Editing a minibinder against a TonB family protein

The target is a TonB family protein from Xanthomonadaceae.

Target sequence: PPSPPLPPGPSEATPGRDSWEGRVMARLERFRRYPVPARARRQEGVAYVRVSLSREGKLLALALENGTGHALLDQAALDTFRRAEPLPPVPADRSAPVELSFPVEFFMR

Starting binder sequence: MKFKNFSITVSDDEDGYTAYLTGTDSEGKLVAIPLRLDKPPPKELKKAILKELKAAQEIFTDPYYKEFAKAFIEELQ

Backbone model:
Amino acid sequence: PPSPPLPPGPSEATPGRDSWEGRVMARLERFRRYPVPARARRQEGVAYVRVSLSREGKLLALALENGTGHALLDQAALDTFRRAEPLPPVPADRSAPVELSFPVEFFMR
Amino acid sequence: MKFKNFSITVSDDEDGYTAYLTGTDSEGKLVAIPLRLDKPPPKELKKAILKELKAAQEIFTDPYYKEFAKAFIEELQ
């Protein structure tokens, strides 16, 4: 299946499914946790988090570009990046620091 | 661009502290800068945070983060 929808503004630079952006997304999925109180309230949404990353994949800054409308999910989205740090190192053929936005999704079945 | 609701959370990591500086922008959107510190004595914690924040401000190329850092520096002084 194709990669998740790209956030506004990021590049389409990497061919295939194992791009640097794809590896970042896979790592974020490993660390994403649906907050128990948000699940109990049936809160859902997609947060778009803009990050600034060093060459080594360390977080330099985070900003909530678009929130979910739910404070618990918005905080959980930021926490996903904190727990996933360090993210995969930025490839040598890109400038660092790099700034991109990534979605963090919270949906129930 | 105005920022408000400044707060600092400090967590104990293997190699030091991470100070997580947060705030909200004029649209209510969250923004944060993590700073890594060499476990300074508690009395010197604020000074260490300011030093690292000023260093981070100089590194940022994005004006949004530079302005946030500037506003946080003014709040702490």

Every structure and effect described here is predicted, and none is measured.

1. Q: The starting binder takes F60L and Y65W. Its loop residue Phe60 rests on target Leu60 and Ala61. Tyr65, in its second helix, touches target Ala61 and Ala63 and hydrogen-bonds to the Arg50 backbone. Which way does affinity shift?
A: Sharply upward in the prediction, and both edits are kept. Binder Leu60 retains the old contacts. Trp65 spreads over target Arg50 to Ser52, Ala61 to Ala63 and Glu99, and hydrogen-bonds to the Leu62 backbone. The broader ring plausibly covers these strands better, though neither edit is tested alone.

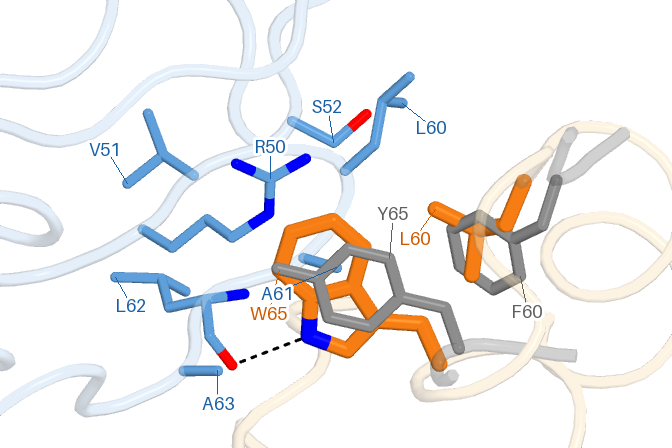
Y65W and F60L beside target Arg50 to Ser52 and Leu60 to Ala63, with old side chains gray, new ones orange and target residues blue. Only one of the repeated predictions is pictured each time, with dashes for its possible hydrogen bonds; the discussion ignores those that don't recur across predictions.

2. Q: L30A shortens a leucine in the binder's third strand that pairs backbones with target Leu64 and lies against helical Asp74, Gln75 and Leu78. Is it harmful or helpful?
A: Very harmful to predicted binding, so Leu30 stays. The design finds no reliable pose, perhaps because a methyl group covers too little of the target helix.

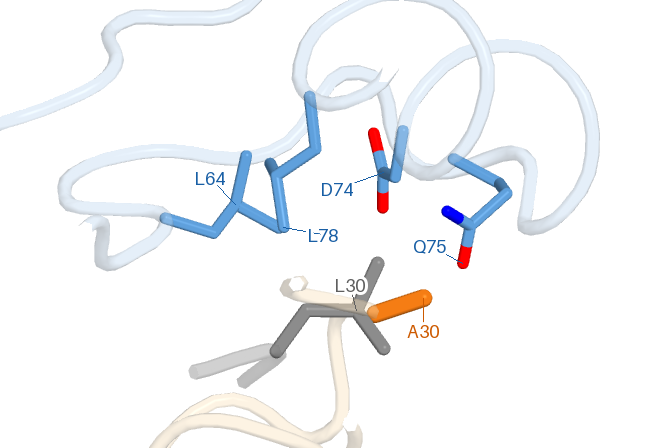
L30A, overlaid on the earlier pose, with target Leu64, Asp74, Gln75 and Leu78.

3. Q: This design combines S11E, Y64A and W65M. Binder Ser11 grazes target Arg82, Tyr64 rests on Ala63, and Trp65 spans the strands around Val51 and Leu62. How does binding change?
A: Predicted binding erodes severely, and the edits are dropped. No convincing complex forms. Removing neighboring aromatic rings may strip too much packing, but the edits cannot be judged separately.

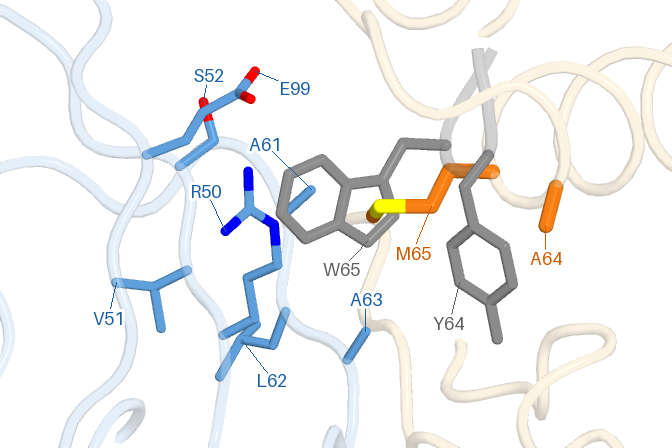
W65M and Y64A, overlaid on the earlier pose, with target Arg50 to Ser52, Ala61 to Ala63 and Glu99.

4. Q: R36P replaces a binder strand arginine that forms a salt bridge with target Glu85. In which direction does affinity move?
A: Steeply downward, as modelled, so the edit is discarded. Pro36 makes no lasting contact, and binder Leu30 slips off target Asp74 and Gln75. Proline offers Glu85 no hydrogen bond and may also distort the strand.

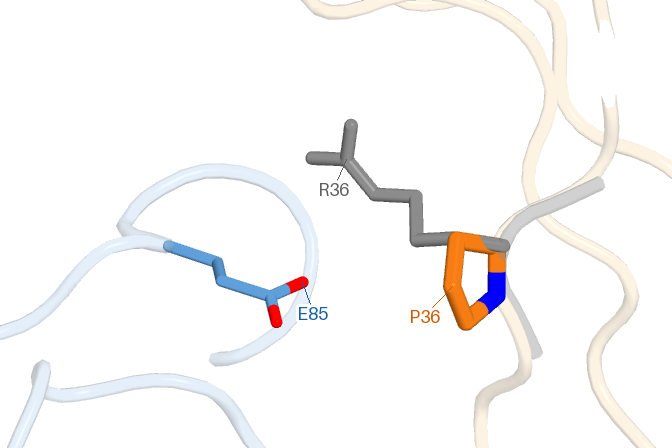
R36P with target Glu85.

5. Q: L30F puts a ring where binder Leu30 meets target Asp74, Gln75 and Leu78. Does it hurt or help?
A: It hurts predicted binding badly, and Leu30 remains. Phe30 keeps the Leu64 backbone bond and touches Leu78, but leaves Asp74 and Gln75. Binder Tyr20 and Pro34 also lose target Leu62, suggesting that the bulky ring unseats the sheet.

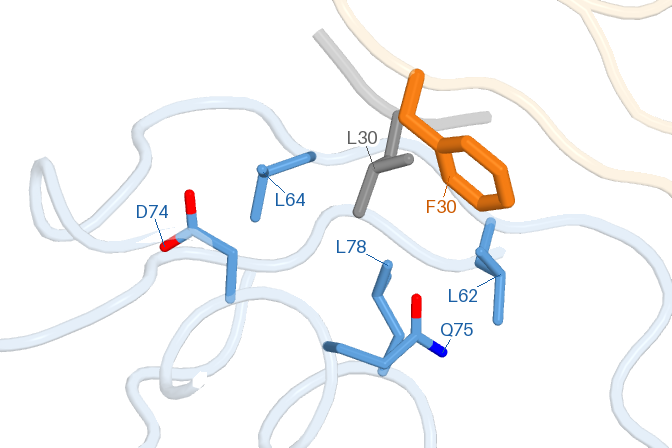
L30F with target Leu62, Leu64, Asp74, Gln75 and Leu78.

6. Q: S11A, Y20H and L60N come together. Binder Ser11 brushes target Arg82, Tyr20 in the second strand lies on Leu62 and Arg82, and binder Leu60 meets target Leu60 and Ala61. What happens to binding?
A: It is predicted to weaken greatly, and no edit is kept. Ala11 has no stable contact, His20 hydrogen-bonds to Arg82 but leaves Leu62, and Asn60 only skims the target. Lost nonpolar packing may outweigh the new bond.

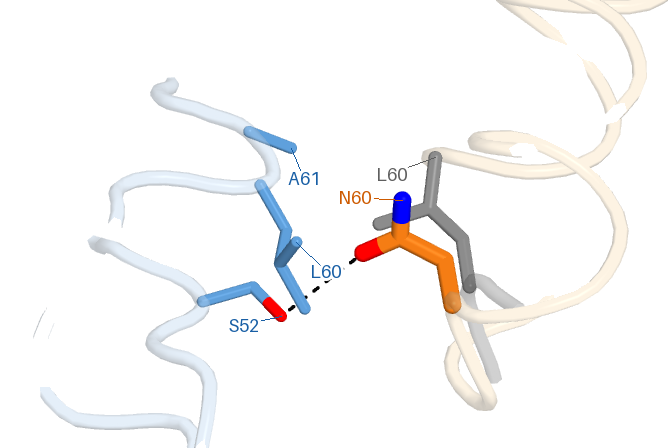
L60N with target Ser52, Leu60 and Ala61.

7. Q: Y64R replaces the binder helix tyrosine resting on target Ala63. Which way does affinity go?
A: Far downward in the prediction, so Tyr64 stays. No dependable pose emerges. A flexible, charged chain is probably a poor substitute for a flat ring over alanine.

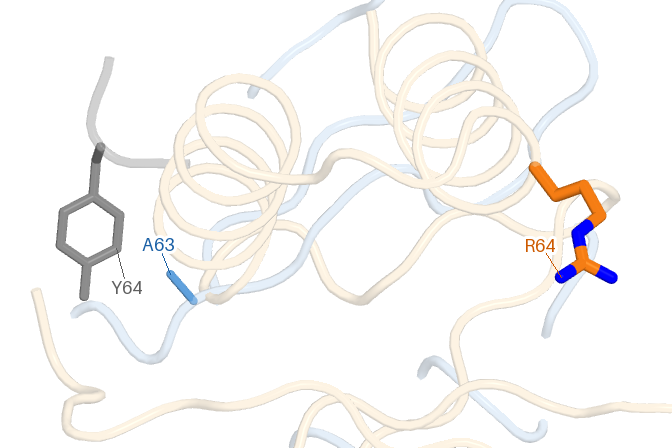
Y64R, overlaid on the earlier pose, with target Ala63.

8. Q: Y20W and W65K alter binder Tyr20, on target Leu62 and Arg82, and Trp65, on the strands around Val51 and Leu62. Is the pair harmful or helpful?
A: Very harmful to computed binding, and both are dropped. The binder has no settled placement. Lysine would bring positive charge near target Arg50, and Trp20 may crowd its site; either could be responsible.

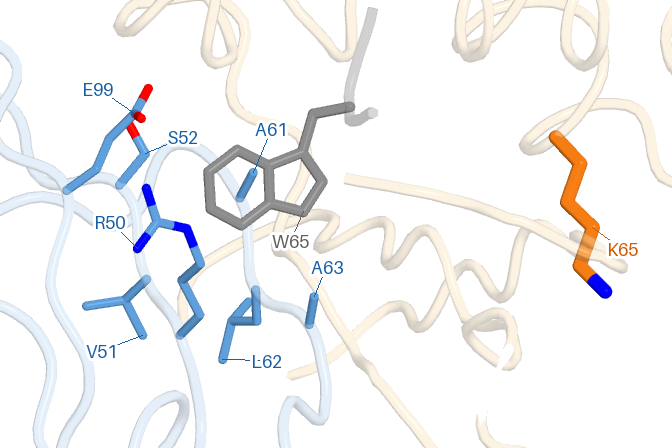
W65K, overlaid on the earlier pose, with target Arg50 to Ser52, Ala61 to Ala63 and Glu99.

9. Q: Y20N and I33L change binder Tyr20, on target Leu62 and Arg82, and strand residue Ile33, which grazes target Leu60 and Ala61. How is binding affected?
A: Predicted binding weakens, and neither edit is kept. Asn20 hydrogen-bonds to Arg82 and Leu33 meets Ala61, but binder Leu30, Pro34 and Leu60 lose target Gln75, Leu62 and Ala61, respectively. The gains seem not to repay this looser packing.

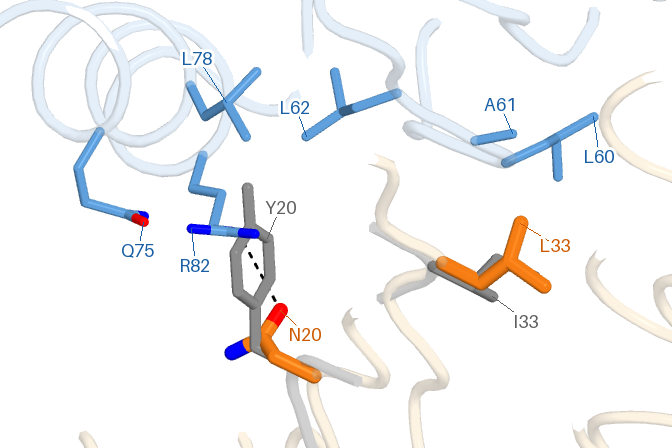
Y20N and I33L with target Leu60 to Leu62, Gln75, Leu78 and Arg82.

10. Q: V31W and I59M replace binder Val31, a strand residue brushing target Leu62 and Ala63, and Ile59, a first-helix residue brushing target Leu60 and Pro97. Where does affinity head?
A: Strongly downward, as computed, so both are discarded. No credible pose remains. Tryptophan may not fit beside the paired strands, although Met59 could contribute.

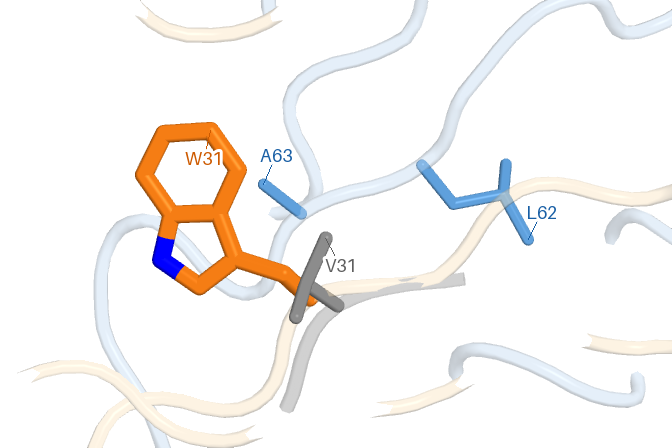
V31W, overlaid on the earlier pose, with target Leu62 and Ala63.

11. Q: P34V replaces a proline in the binder's third strand that sits on target Leu59 and Leu62. Is it harmful or helpful?
A: Helpful to predicted binding, and it joins the best design so far. Val34 lies against target Leu59 and Leu60 and forms a backbone hydrogen bond with Leu60. Valine suits strands and has the backbone NH that proline lacks, which likely extends the pairing, despite some lost packing on Leu62.

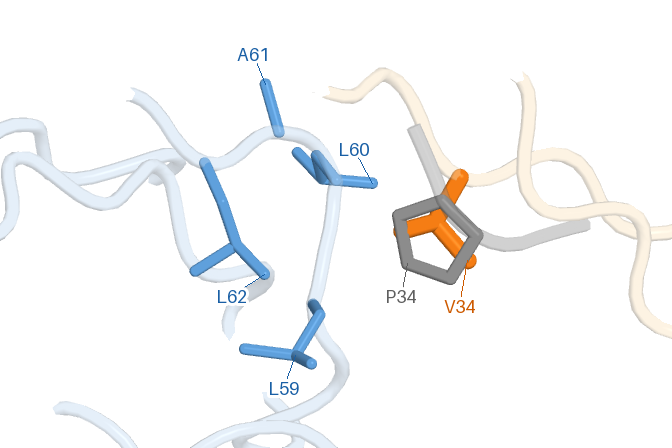
P34V with target Leu59 to Leu62.

12. Q: D62N neutralizes a binder loop aspartate that forms a salt bridge with target Arg50 and a backbone hydrogen bond with the like-charged Glu99. What does it do to binding?
A: It leaves predicted binding about as is, and Asp62 stays. Asn62 hydrogen-bonds to Glu99, while the salt bridge and binder Thr61's bonds to Glu99 disappear. Relief from repulsion may offset these losses.

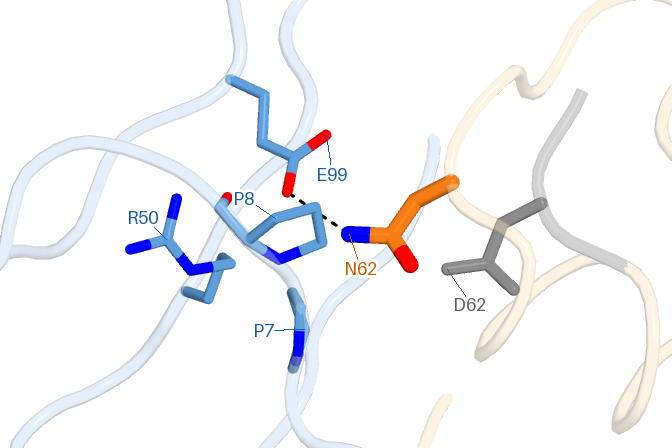
D62N with target Pro7, Pro8, Arg50 and Glu99.

13. Q: L30P changes the binder leucine that pairs with target Leu64 and touches Asp74, Gln75 and Leu78. In which direction does affinity shift?
A: Neither; predicted affinity is about unchanged, and Leu30 is retained. Pro30 keeps the backbone bond, presumably through its carbonyl, and nestles against Leu64 and Leu78. A compact nonpolar ring seems sufficient, even without Asp74 and Gln75.

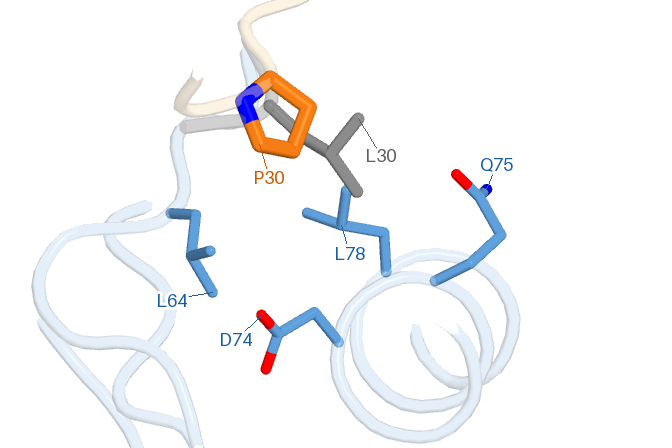
L30P with target Leu64, Asp74, Gln75 and Leu78.

14. Q: This design has Y20E, L30I and W65M. Binder Tyr20 touches target Arg82 and now hydrogen-bonds to Glu85, Leu30 meets the helix around Leu78, and Trp65 covers the strands around Val51 and Leu62. Harmful or helpful?
A: Neither, in the prediction, and the edits are not adopted. Glu20 forms a salt bridge with Arg82, Ile30 keeps Leu64 and Leu78, and Met65 covers a smaller patch. The bridge may compensate for reduced packing. Met65 is tolerated here, so it need not explain design 3.

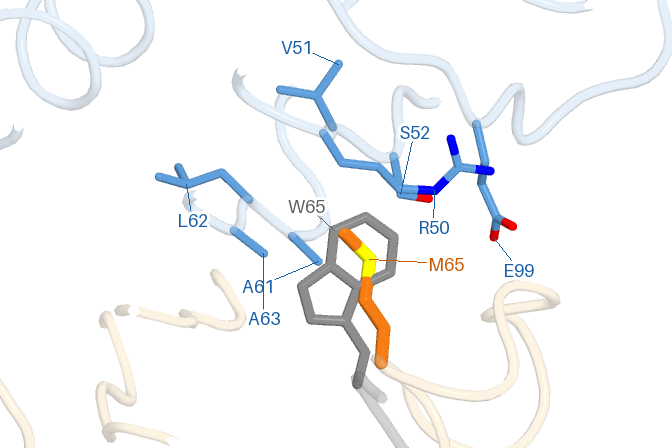
W65M with target Arg50 to Ser52, Ala61 to Ala63 and Glu99.

15. Q: K29V replaces a binder strand lysine that hydrogen-bonds to the backbone of target Glu65. How does binding respond?
A: Predicted binding erodes, so Lys29 stays. Val29 only grazes target Ala63 and Leu64, and binder Leu30 leaves Asp74 and Gln75. Valine's side chain cannot hydrogen-bond, which probably loosens this end of the strand.

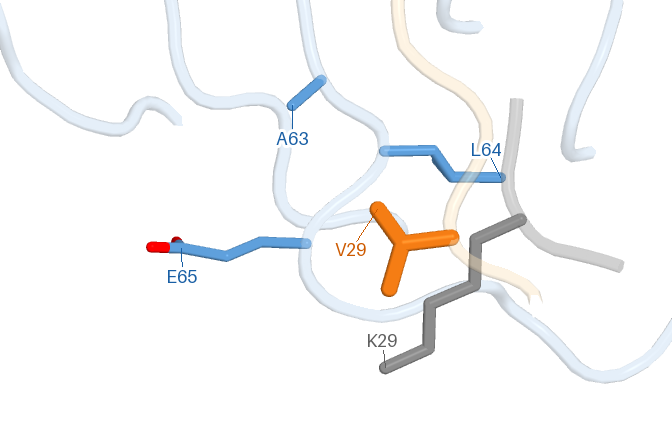
K29V with target Ala63, Leu64 and Glu65.

16. Q: T9E, R36H and T61K arrive together. Binder Thr9, in the first strand, brushes target Arg82. Arg36 bonds to Glu85 and the Leu59 backbone but lies against positive Lys58. Loop residue Thr61 hydrogen-bonds to Glu99. Which way does affinity move?
A: Upward in the prediction, and all three join the best design so far. Glu9 forms a salt bridge with Arg82. His36 hydrogen-bonds to both of arginine's partners, likely with less repulsion from Lys58. Lys61 lies along Pro97 and Glu99, bonding to Pro97's backbone and keeping a backbone bond with Glu99. No edit can be credited alone.

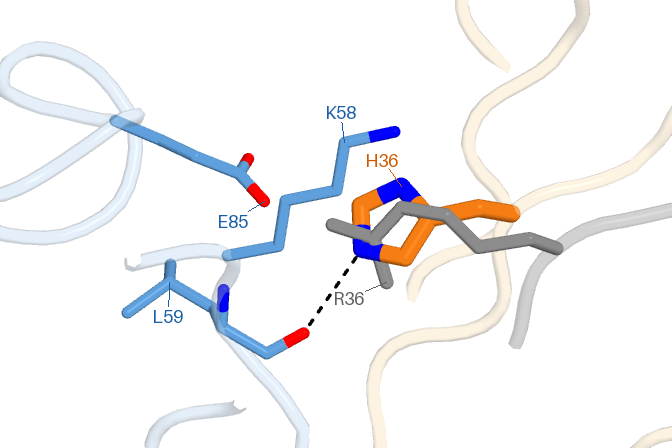
R36H with target Lys58, Leu59 and Glu85.

17. Q: K61R swaps the binder lysine lying along target Pro97 and Glu99. Does it hurt or help?
A: Neither, as modelled, so Lys61 stays. Arg61 keeps the Glu99 contacts and bonds to the backbone of Ala96 instead of Pro97. Either long, basic side chain seems able to reach this loop.

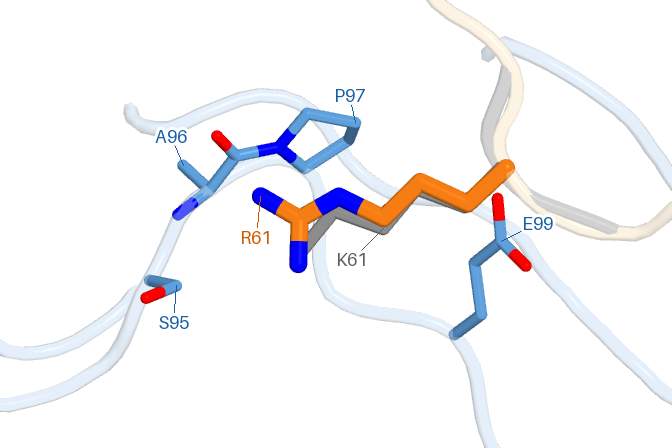
K61R with target Ser95, Ala96, Pro97 and Glu99.

18. Q: L30F is tried on the best design so far, where binder Leu30 still pairs with target Leu64 and touches Asp74, Gln75 and Leu78. How does binding change?
A: Predicted binding erodes severely, and the edit is dropped. Phe30 moves to target Ala71 and loses the backbone pairing, while binder His36 loses Glu85 and Tyr64 loses Ala63. Again the ring appears too bulky.

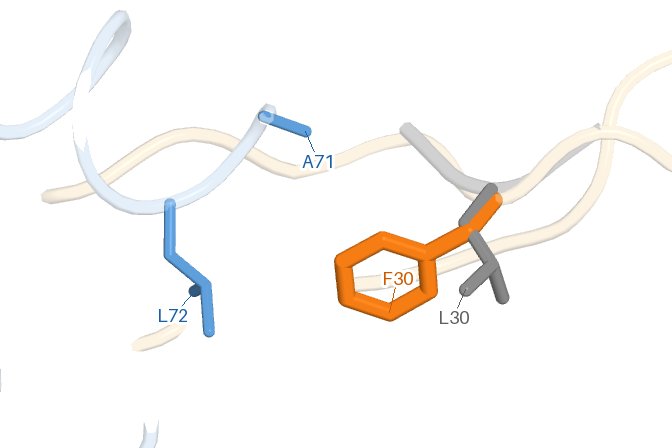
L30F with target Ala71 and Leu72, the old binder overlaid on the new pose.

19. Q: D62H replaces the binder aspartate that contacts target Arg50 and Glu99. In which direction does affinity go?
A: Sharply downward in the prediction, and Asp62 remains. No reliable pose is found. Since asparagine is tolerated, histidine's size or shape is a likelier cause than the lost charge.

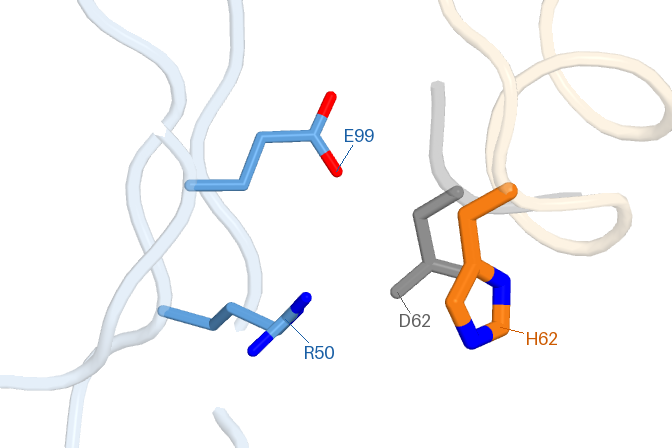
D62H, overlaid on the earlier pose, with target Arg50 and Glu99.

The best overall is design 16, carrying T9E, P34V, R36H, F60L, T61K and Y65W. It has a confidently modelled interface and is predicted to bind far better than the start.

Final binder sequence: MKFKNFSIEVSDDEDGYTAYLTGTDSEGKLVAIVLHLDKPPPKELKKAILKELKAAQEILKDPYWKEFAKAFIEELQ

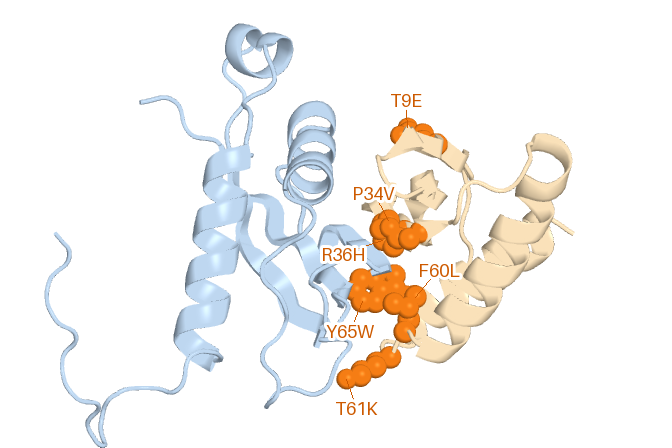
The final complex, with the target pale blue, the binder pale orange and side chains that differ from the start as orange spheres.

The predictions favor a binder strand that pairs with target Leu60, Leu62 and Leu64 through binder positions 34, 32 and 30. Position 34 prefers valine to proline. Position 30 needs a medium nonpolar side chain against target Leu78: leucine, proline or, in combination, isoleucine. Beside the strand, they favor binder Tyr64 over target Ala63, Trp65 across the strands around Val51 and Leu62, and a nonpolar residue at binder position 60.

Around this core, the predictions favor binder Lys29 at target Glu65, a hydrogen-bond donor at 36 for Glu85, lysine or arginine at 61 near Pro97, and aspartate or asparagine at 62 near Glu99. An acid facing target Arg82 looks suitable, though it is only tried in combination. They disfavor valine at binder position 29, alanine or phenylalanine at 30, proline at 36, histidine at 62 and arginine at 64, and, less certainly, tryptophan at 31 and lysine at 65.